Client: My target is a cyanobacterial AIG2 family protein: MSFPVRQAAQHPADAMFYYFAYGSCMCPVDLKRSLGEKTHIYVIGPAQLKGYRLGFYSYSALRHSGVLDIIKDKSGVVEGVLYQLPWRLSAHLDEREGVLQNWYRQEIISVSSSDRLYQNVRTYVVVDKLTEELAPNDWYFNVVLRGAVTCGLTEQYCWNLFNHMHQLQQRYTHNQILRSA

The starting design is a 64-residue minibinder: MKSFLKEILKRYGKHFSKDMIKNLALMLFYFENDDIDDDIYDELVEEIFSEDNPDYYDYFKYDN

A model of the two together, with the target as the first chain:
């Protein structure tokens, strides 16, 4: 008696993978620019990542802007957009995130969307995190807010996200006033 | 979501840049028009915010 040992393997290019975006990639237009094709057809929907919190722990010198990251936090929840992407886009996504340059790295997580748990989901996290947050500029603020709102994150999270970014921008202005006094 | 966008405009609109105002208006337009699909909305976003300025759309930027 023998067990069936082999099934036909799918090509890696035909395979799909789950991807969770929490920053500028929540907007399919902005992700399209990076991947070279429309991405809204790959959107599963809004999703929640428990055990993390959002923060601006990276800086883009080209943008003069704080940019988004996530960090483990037992009481935290991050909302974002869940995609199911073809594997052929995996290397393009890594390139966009600067994985070879150690700017972001892949992290495997679980997220929930519409009461369904998705496991083995890829996201990206900053490798060398800042100790203090840096404010986004207005362009980054707008891109992130547009992605969050139009892809259907909860209204409470969108308020929290807006206030987070707005308060960071106000803190910079306040610190400049104090230094000039 | 419409109430969120309107409240932001009410509280902060006087101090927003033109680009923030355009962004909020486009999002409101999306939610006020049931027959706007995602392809049409994406084309509008791209057209309105498409810039020749590489500082805004640099393909070498790294953020998630």
């Amino acid at each position: 008696m023998s067990f069936p040992v082999r099934q036909a393997a799918q090509h890696p290019a035909d395979a799909m993978f789950y991807y969770f975006a929490y920053g500028s990639c929540m907007c399919p237009v902005d992700l399209k620019r990076s991947l070279g094709e429309k991405t809204h057809i790959y959107v599963i929907g809004p999703a929640q990542l428990k055990g993390y919190r959002l923060g601006f722990y990276s800086y883009s010198a080209l943008r003069h802007s704080g940019v988004l990251d996530i960090i483990k936090d037992k009481s935290g929840v991050v909302e974002g957009v869940l995609y199911q992407l073809p594997w052929r886009l995996s290397a393009h996504l890594d390139e966009r995130e600067g994985v070879l340059q150690n700017w972001y790295r892949q992290e495997i997580i679980s997220v929930s969307s519409s009461d369904r748990l998705y496991q083995n989901v890829r996201t990206y996290v900053v490798v060398d995190k800042l100790t203090e947050e840096l404010a986004p500029n207005d362009w980054y603020f707008n891109v992130v807010l547009r992605g969050a709102v139009t892809c259907g994150l909860t209204e409470q999270y969108c308020w929290n996200l807006f206030n987070h970014m707005h308060q960071l921008q106000q803190r910079y202005t306040h610190n400049q006033i104090l230094r000039s006094a | 979501m419409k109430s969120f966008l309107k409240e932001i405009l009410k509280r902060y609109g006087k101090h927003f840049s033109k680009d923030m105002i355009k962004n909020l208006a486009l999002m409101l337009f999306y939610f006020e028009n049931d027959d706007i699909d995602d392809d049409i909305y994406d084309e509008l976003v791209e057209e309105i915010f498409s810039e020749d300025n590489p500082d805004y759309y640099d393909y070498f930027k790294y953020d998630n």

How does it sit?

Consultant: Every structure and effect here is computationally predicted rather than measured. The binder's first two helices lay Phe4, Ile8, Tyr12 and Met27 over a hydrophobic patch formed by target Leu145, Val149, Trp159 and Phe162. Helix 3 meets target Val29, helix 4 lies against target Arg33 and Trp139, and the tail hydrogen-bonds around target Ser24.

Client: With phenylalanine 4 to asparagine and aspartate 42 to glutamate, does the binder hold the target more tightly?

Consultant: No, far less tightly by prediction, with no reliable placement. Binder Phe4 sits among target Leu145, Val149 and Trp159, where a small polar amide probably substitutes poorly. Binder Asp42, against target Val29, also changes, so blame is uncertain.

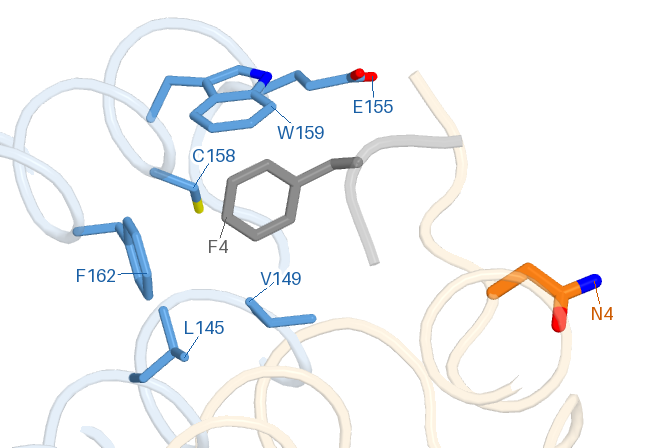
Phenylalanine 4 to asparagine, overlaid on the earlier pose, with the old side chain gray, the new one orange, and target residues including Val149 and Trp159 blue. The close-ups each come from a single predicted structure, whose polar contacts are dashed; the text goes by what most predictions agree on, which may be fewer bonds.

Client: Will asparagine 23 to glutamate and aspartate 63 to phenylalanine let it engage more strongly?

Consultant: No, less strongly in the prediction. On helix 2, Glu23 trades hydrogen bonds with target Asn142 and Arg146 for a salt bridge to that arginine. In the tail, Phe63 loses aspartate's bonds to target Ser24 and Arg96. The binder also shifts and sheds neighboring tail contacts, which may contribute.

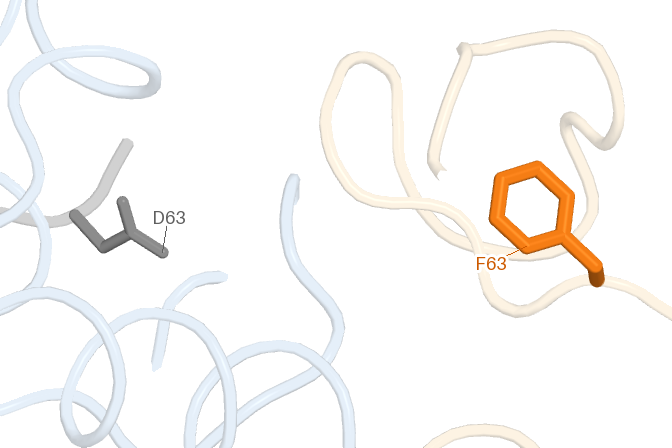
Aspartate 63 to phenylalanine, with the old binder overlaid on the new pose and no target residue near enough to draw.

Client: Is binding preserved with phenylalanine 4 to tyrosine and asparagine 64 to serine?

Consultant: No, predicted binding is greatly reduced, and the candidate's position is uncertain. Tyrosine would bring a hydroxyl into the hydrophobic patch, while serine may be too short to keep the terminal asparagine's hydrogen bond to target Tyr19. Either could be responsible.

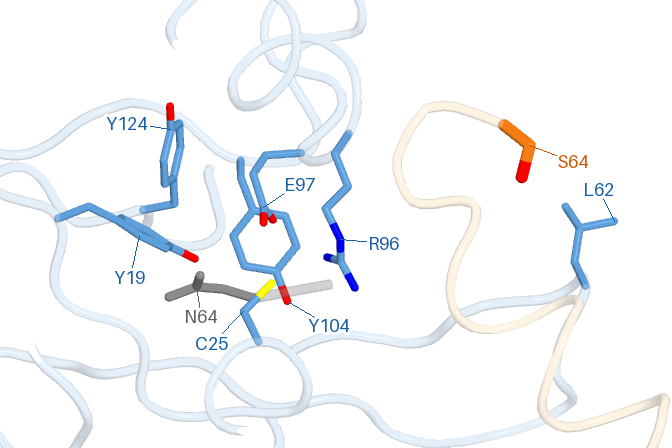
Asparagine 64 to serine, overlaid on the earlier pose near target Tyr19, Glu97 and Tyr124.

Client: Should methionine 20 to isoleucine and valine 45 to isoleucine go into affinity maturation?

Consultant: Yes; they're predicted to boost binding, and this becomes the working design. On helix 2, Ile20 keeps target Phe141 and touches Asp138 instead of Asn142. On helix 3, Ile45 retains target Val29 and Arg146. Binder Ser17 and Asp19 gain hydrogen bonds to target Asp138 and Asn142, suggesting that helix 2 seats better.

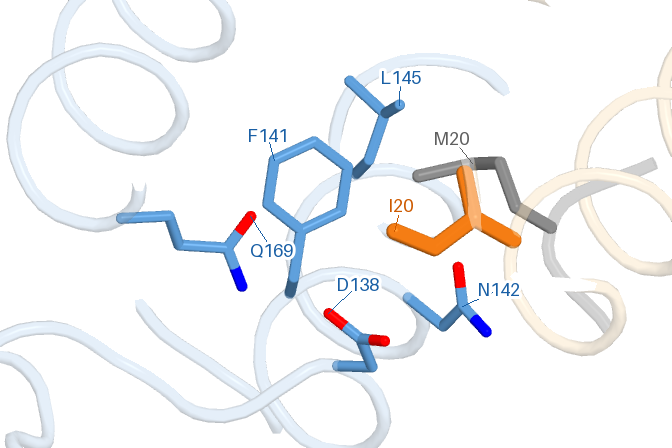
Methionine 20 to isoleucine beside target Asp138, Phe141 and Asn142.

Client: Is a candidate with isoleucine 20 to serine and phenylalanine 60 to isoleucine going to bind worse?

Consultant: Yes, worse, as modelled. Binder Ser20 hydrogen-bonds to target Asn142 but gives up packing against Phe141. On helix 4, Ile60 touches target Arg33, losing phenylalanine's contacts with Trp139 and Arg96. The new contacts probably don't repay the lost packing against aromatic rings.

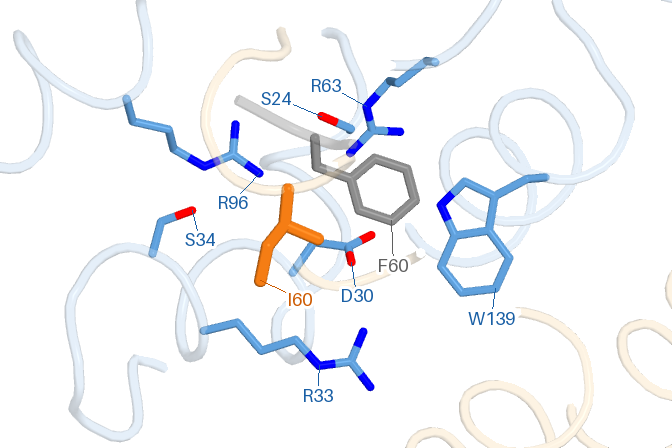
Phenylalanine 60 to isoleucine among target Arg33, Arg96 and Trp139.

Client: Tell me what phenylalanine 31 to arginine and isoleucine 45 to alanine do to the interaction.

Consultant: They loosen the predicted interaction sharply, leaving no dependable arrangement. Arginine puts a charge where binder Phe31 covers target Val149, and alanine removes most of the side chain meeting target Val29 and Arg146. Both plausibly cost hydrophobic contact.

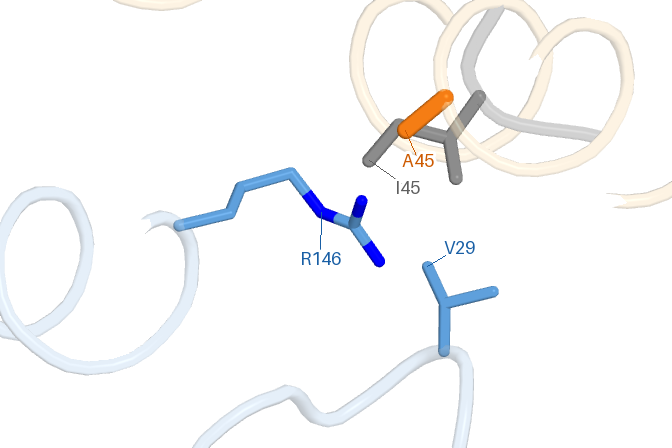
Isoleucine 45 to alanine near target Val29 and Arg146.

Client: With leucine 24 to phenylalanine and tyrosine 41 to leucine, does it bind more tightly than the working design?

Consultant: Yes, tighter binding is predicted, and both carry forward. Binder Leu24 only grazes target Leu145, whereas the larger ring reaches from helix 2 to both Leu145 and Phe162. On helix 3, Leu41 loses tyrosine's hydrogen bond to target Thr150. Better filling of the hydrophobic patch is the likelier cause, though it isn't isolated.

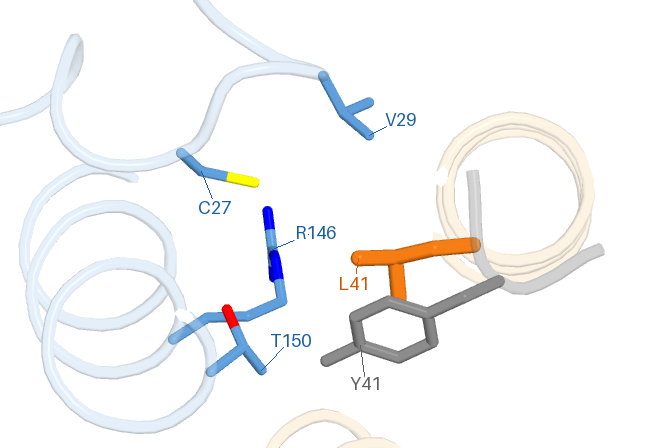
Tyrosine 41 to leucine near target Val29, Arg146 and Thr150.

Client: Will aspartate 19 to asparagine and aspartate 42 to glutamate make it engage more strongly?

Consultant: No, about as strongly by prediction, so the working design stays. Binder residue 19 bonds to target Asn142 through its backbone, which asparagine preserves. Binder Glu42 adds a salt bridge to target Lys32 without evident benefit. Its tolerance here suggests that losing binder Phe4 is the first candidate's problem.

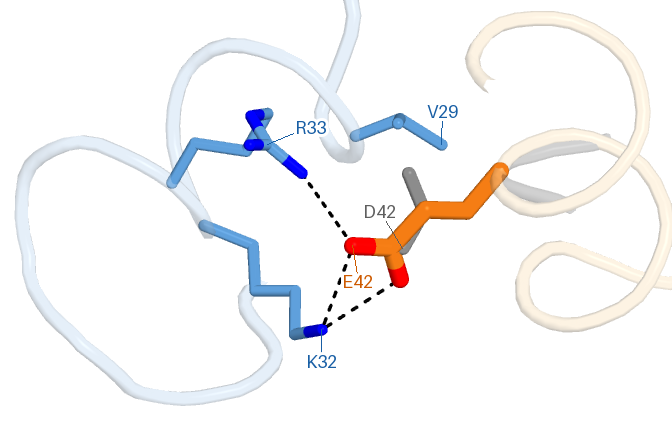
Aspartate 42 to glutamate beside target Val29, Lys32 and Arg33.

Client: Does binding survive isoleucine 8 to asparagine and tyrosine 62 to asparagine?

Consultant: No, it's expected to fall steeply, and no convincing complex emerges. Binder Ile8 rests against target Trp159 and Phe162, and the tail's Tyr62 against target Gly98 and Trp103. Small polar amides probably cover these aromatic surfaces poorly.

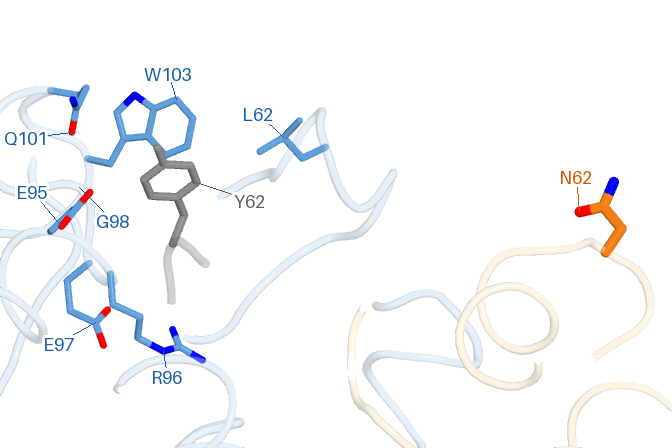
Tyrosine 62 to asparagine, overlaid on the earlier pose near target Gly98 and Trp103.

Client: Do aspartate 19 to phenylalanine and isoleucine 45 to valine belong in affinity maturation?

Consultant: They're optional; computed binding seems unaffected, and neither is kept. Binder Phe19 retains the backbone bond and adds packing against target Asp138 and Trp139. Binder Val45 touches the same partners as isoleucine, so either branched side chain appears adequate.

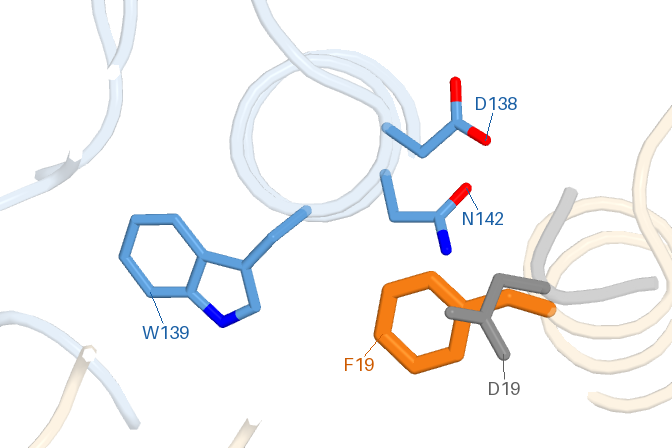
Aspartate 19 to phenylalanine beside target Asp138, Trp139 and Asn142.

Client: Will it bind worse with asparagine 23 to aspartate and aspartate 63 to tyrosine?

Consultant: No, about equally in the prediction, and the working design stands. Binder Asp23 exchanges hydrogen bonds for a salt bridge with target Arg146. Binder Tyr63 loses aspartate's contacts, including salt bridges to target Arg63 and Arg96. Those may be dispensable, or the replacements may offset each other.

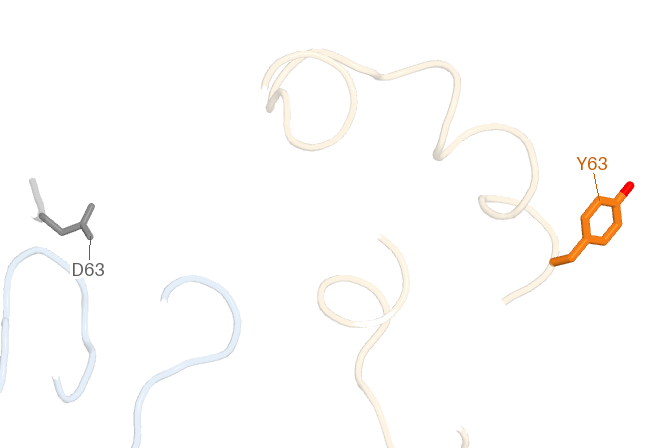
Aspartate 63 to tyrosine, with the old binder overlaid on the new pose and no target residue within drawing range.

Client: What do tyrosine 12 to methionine and asparagine 53 to phenylalanine do to the interaction?

Consultant: They're predicted to loosen it greatly, with no trustworthy binding position. Binder Tyr12 lies against target Trp159, Phe162 and His166, where flexible methionine may not match a flat ring. Binder Asn53, in a loop, only brushes target Trp139, but added bulk there could also interfere.

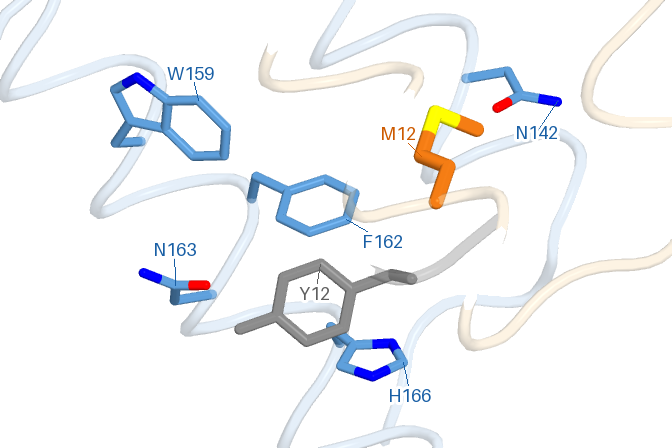
Tyrosine 12 to methionine near target Trp159, Phe162 and His166.

Client: Do aspartate 19 to glycine and tyrosine 59 to phenylalanine give tighter binding?

Consultant: No, modelled binding is much weaker. Binder Gly19 loses the backbone bond to target Asn142, while Phe59 on helix 4 meets target Leu62 where tyrosine has no stable partner. These contacts hardly explain so large a drop; glycine's flexibility may destabilize helix 2.

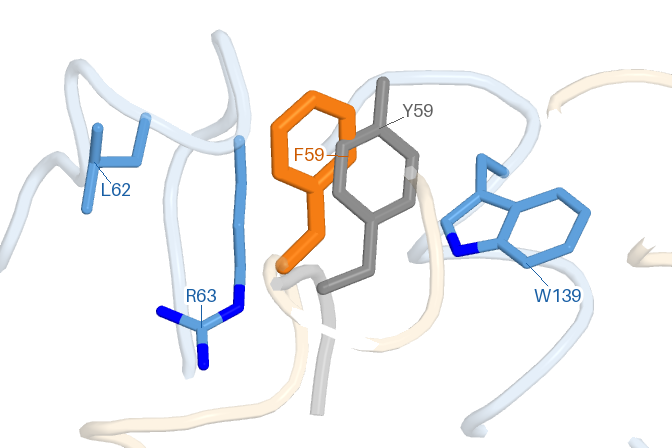
Tyrosine 59 to phenylalanine near target Leu62, Arg63 and Trp139.

Client: Will methionine 27 to arginine and tyrosine 30 to aspartate strengthen engagement?

Consultant: No, it's expected to be far weaker, and the binder finds no clear seat. Both sit on helix 2, Met27 against target Leu145, Arg146 and Val149, and Tyr30 against target Thr150. Charges are probably costly to bury here, especially one arginine beside another.

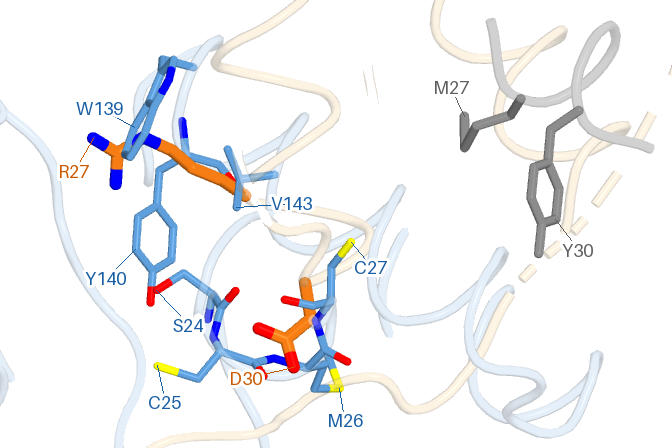
Methionine 27 to arginine and tyrosine 30 to aspartate, overlaid on the earlier pose, with target residues including Trp139, Tyr140 and Val143.

Client: Is binding preserved with isoleucine 8 to valine and phenylalanine 60 to tyrosine?

Consultant: Preserved and improved, the prediction says, so both are kept. Binder Val8 still meets target Trp159 and Phe162. The working design's Phe60 only skims target Arg96, whereas tyrosine hydrogen-bonds to target Asp30, packs against Arg33, Trp139 and Val143, and makes backbone bonds to Ser34 and Arg96. A hydroxyl-bearing ring plausibly suits this mixed surface, though valine may contribute.

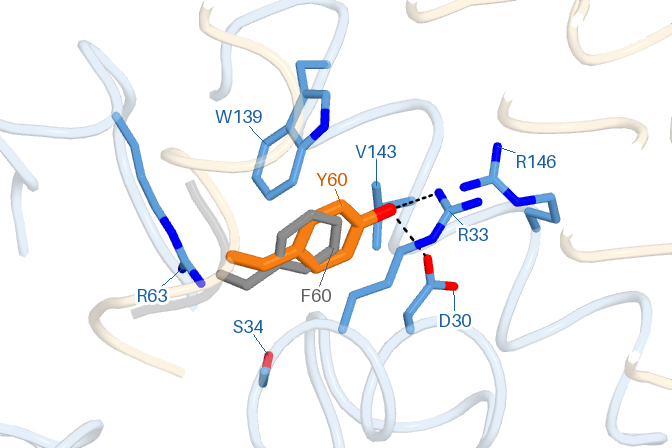
Phenylalanine 60 to tyrosine among target Asp30, Arg33, Trp139 and Val143.

Client: Which design comes out best overall?

Consultant: That candidate, which is predicted to bind far better than the start: MKSFLKEVLKRYGKHFSKDIIKNFALMLFYFENDDIDDDILDELIEEIFSEDNPDYYDYYKYDN

It carries Val8, Ile20, Phe24, Leu41, Ile45 and Tyr60.

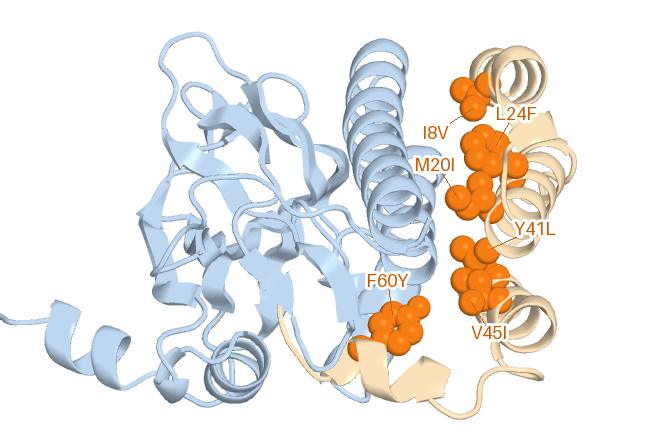
The final complex, with the target pale blue, the binder pale orange and side chains differing from the start as orange spheres.

Client: So what does this target want from a binder?

Consultant: The predictions favor hydrophobic cover over target Leu145, Val149, Trp159 and Phe162. On the binder, that means rings at 4, 12 and 24, a branched aliphatic residue at 8, and nonpolar side chains at 27 and 31. They also favor isoleucine at 20, valine or isoleucine at 45, and tyrosine at 60 reaching target Asp30. Binder positions 19, 42 and 63 appear more permissive, and extra salt bridges bring no clear gain.

The predictions disfavor polar or charged replacements on the hydrophobic face, very small side chains at 20 or 45, and glycine at 19. Because the replacements come in pairs, each single-position preference remains an inference.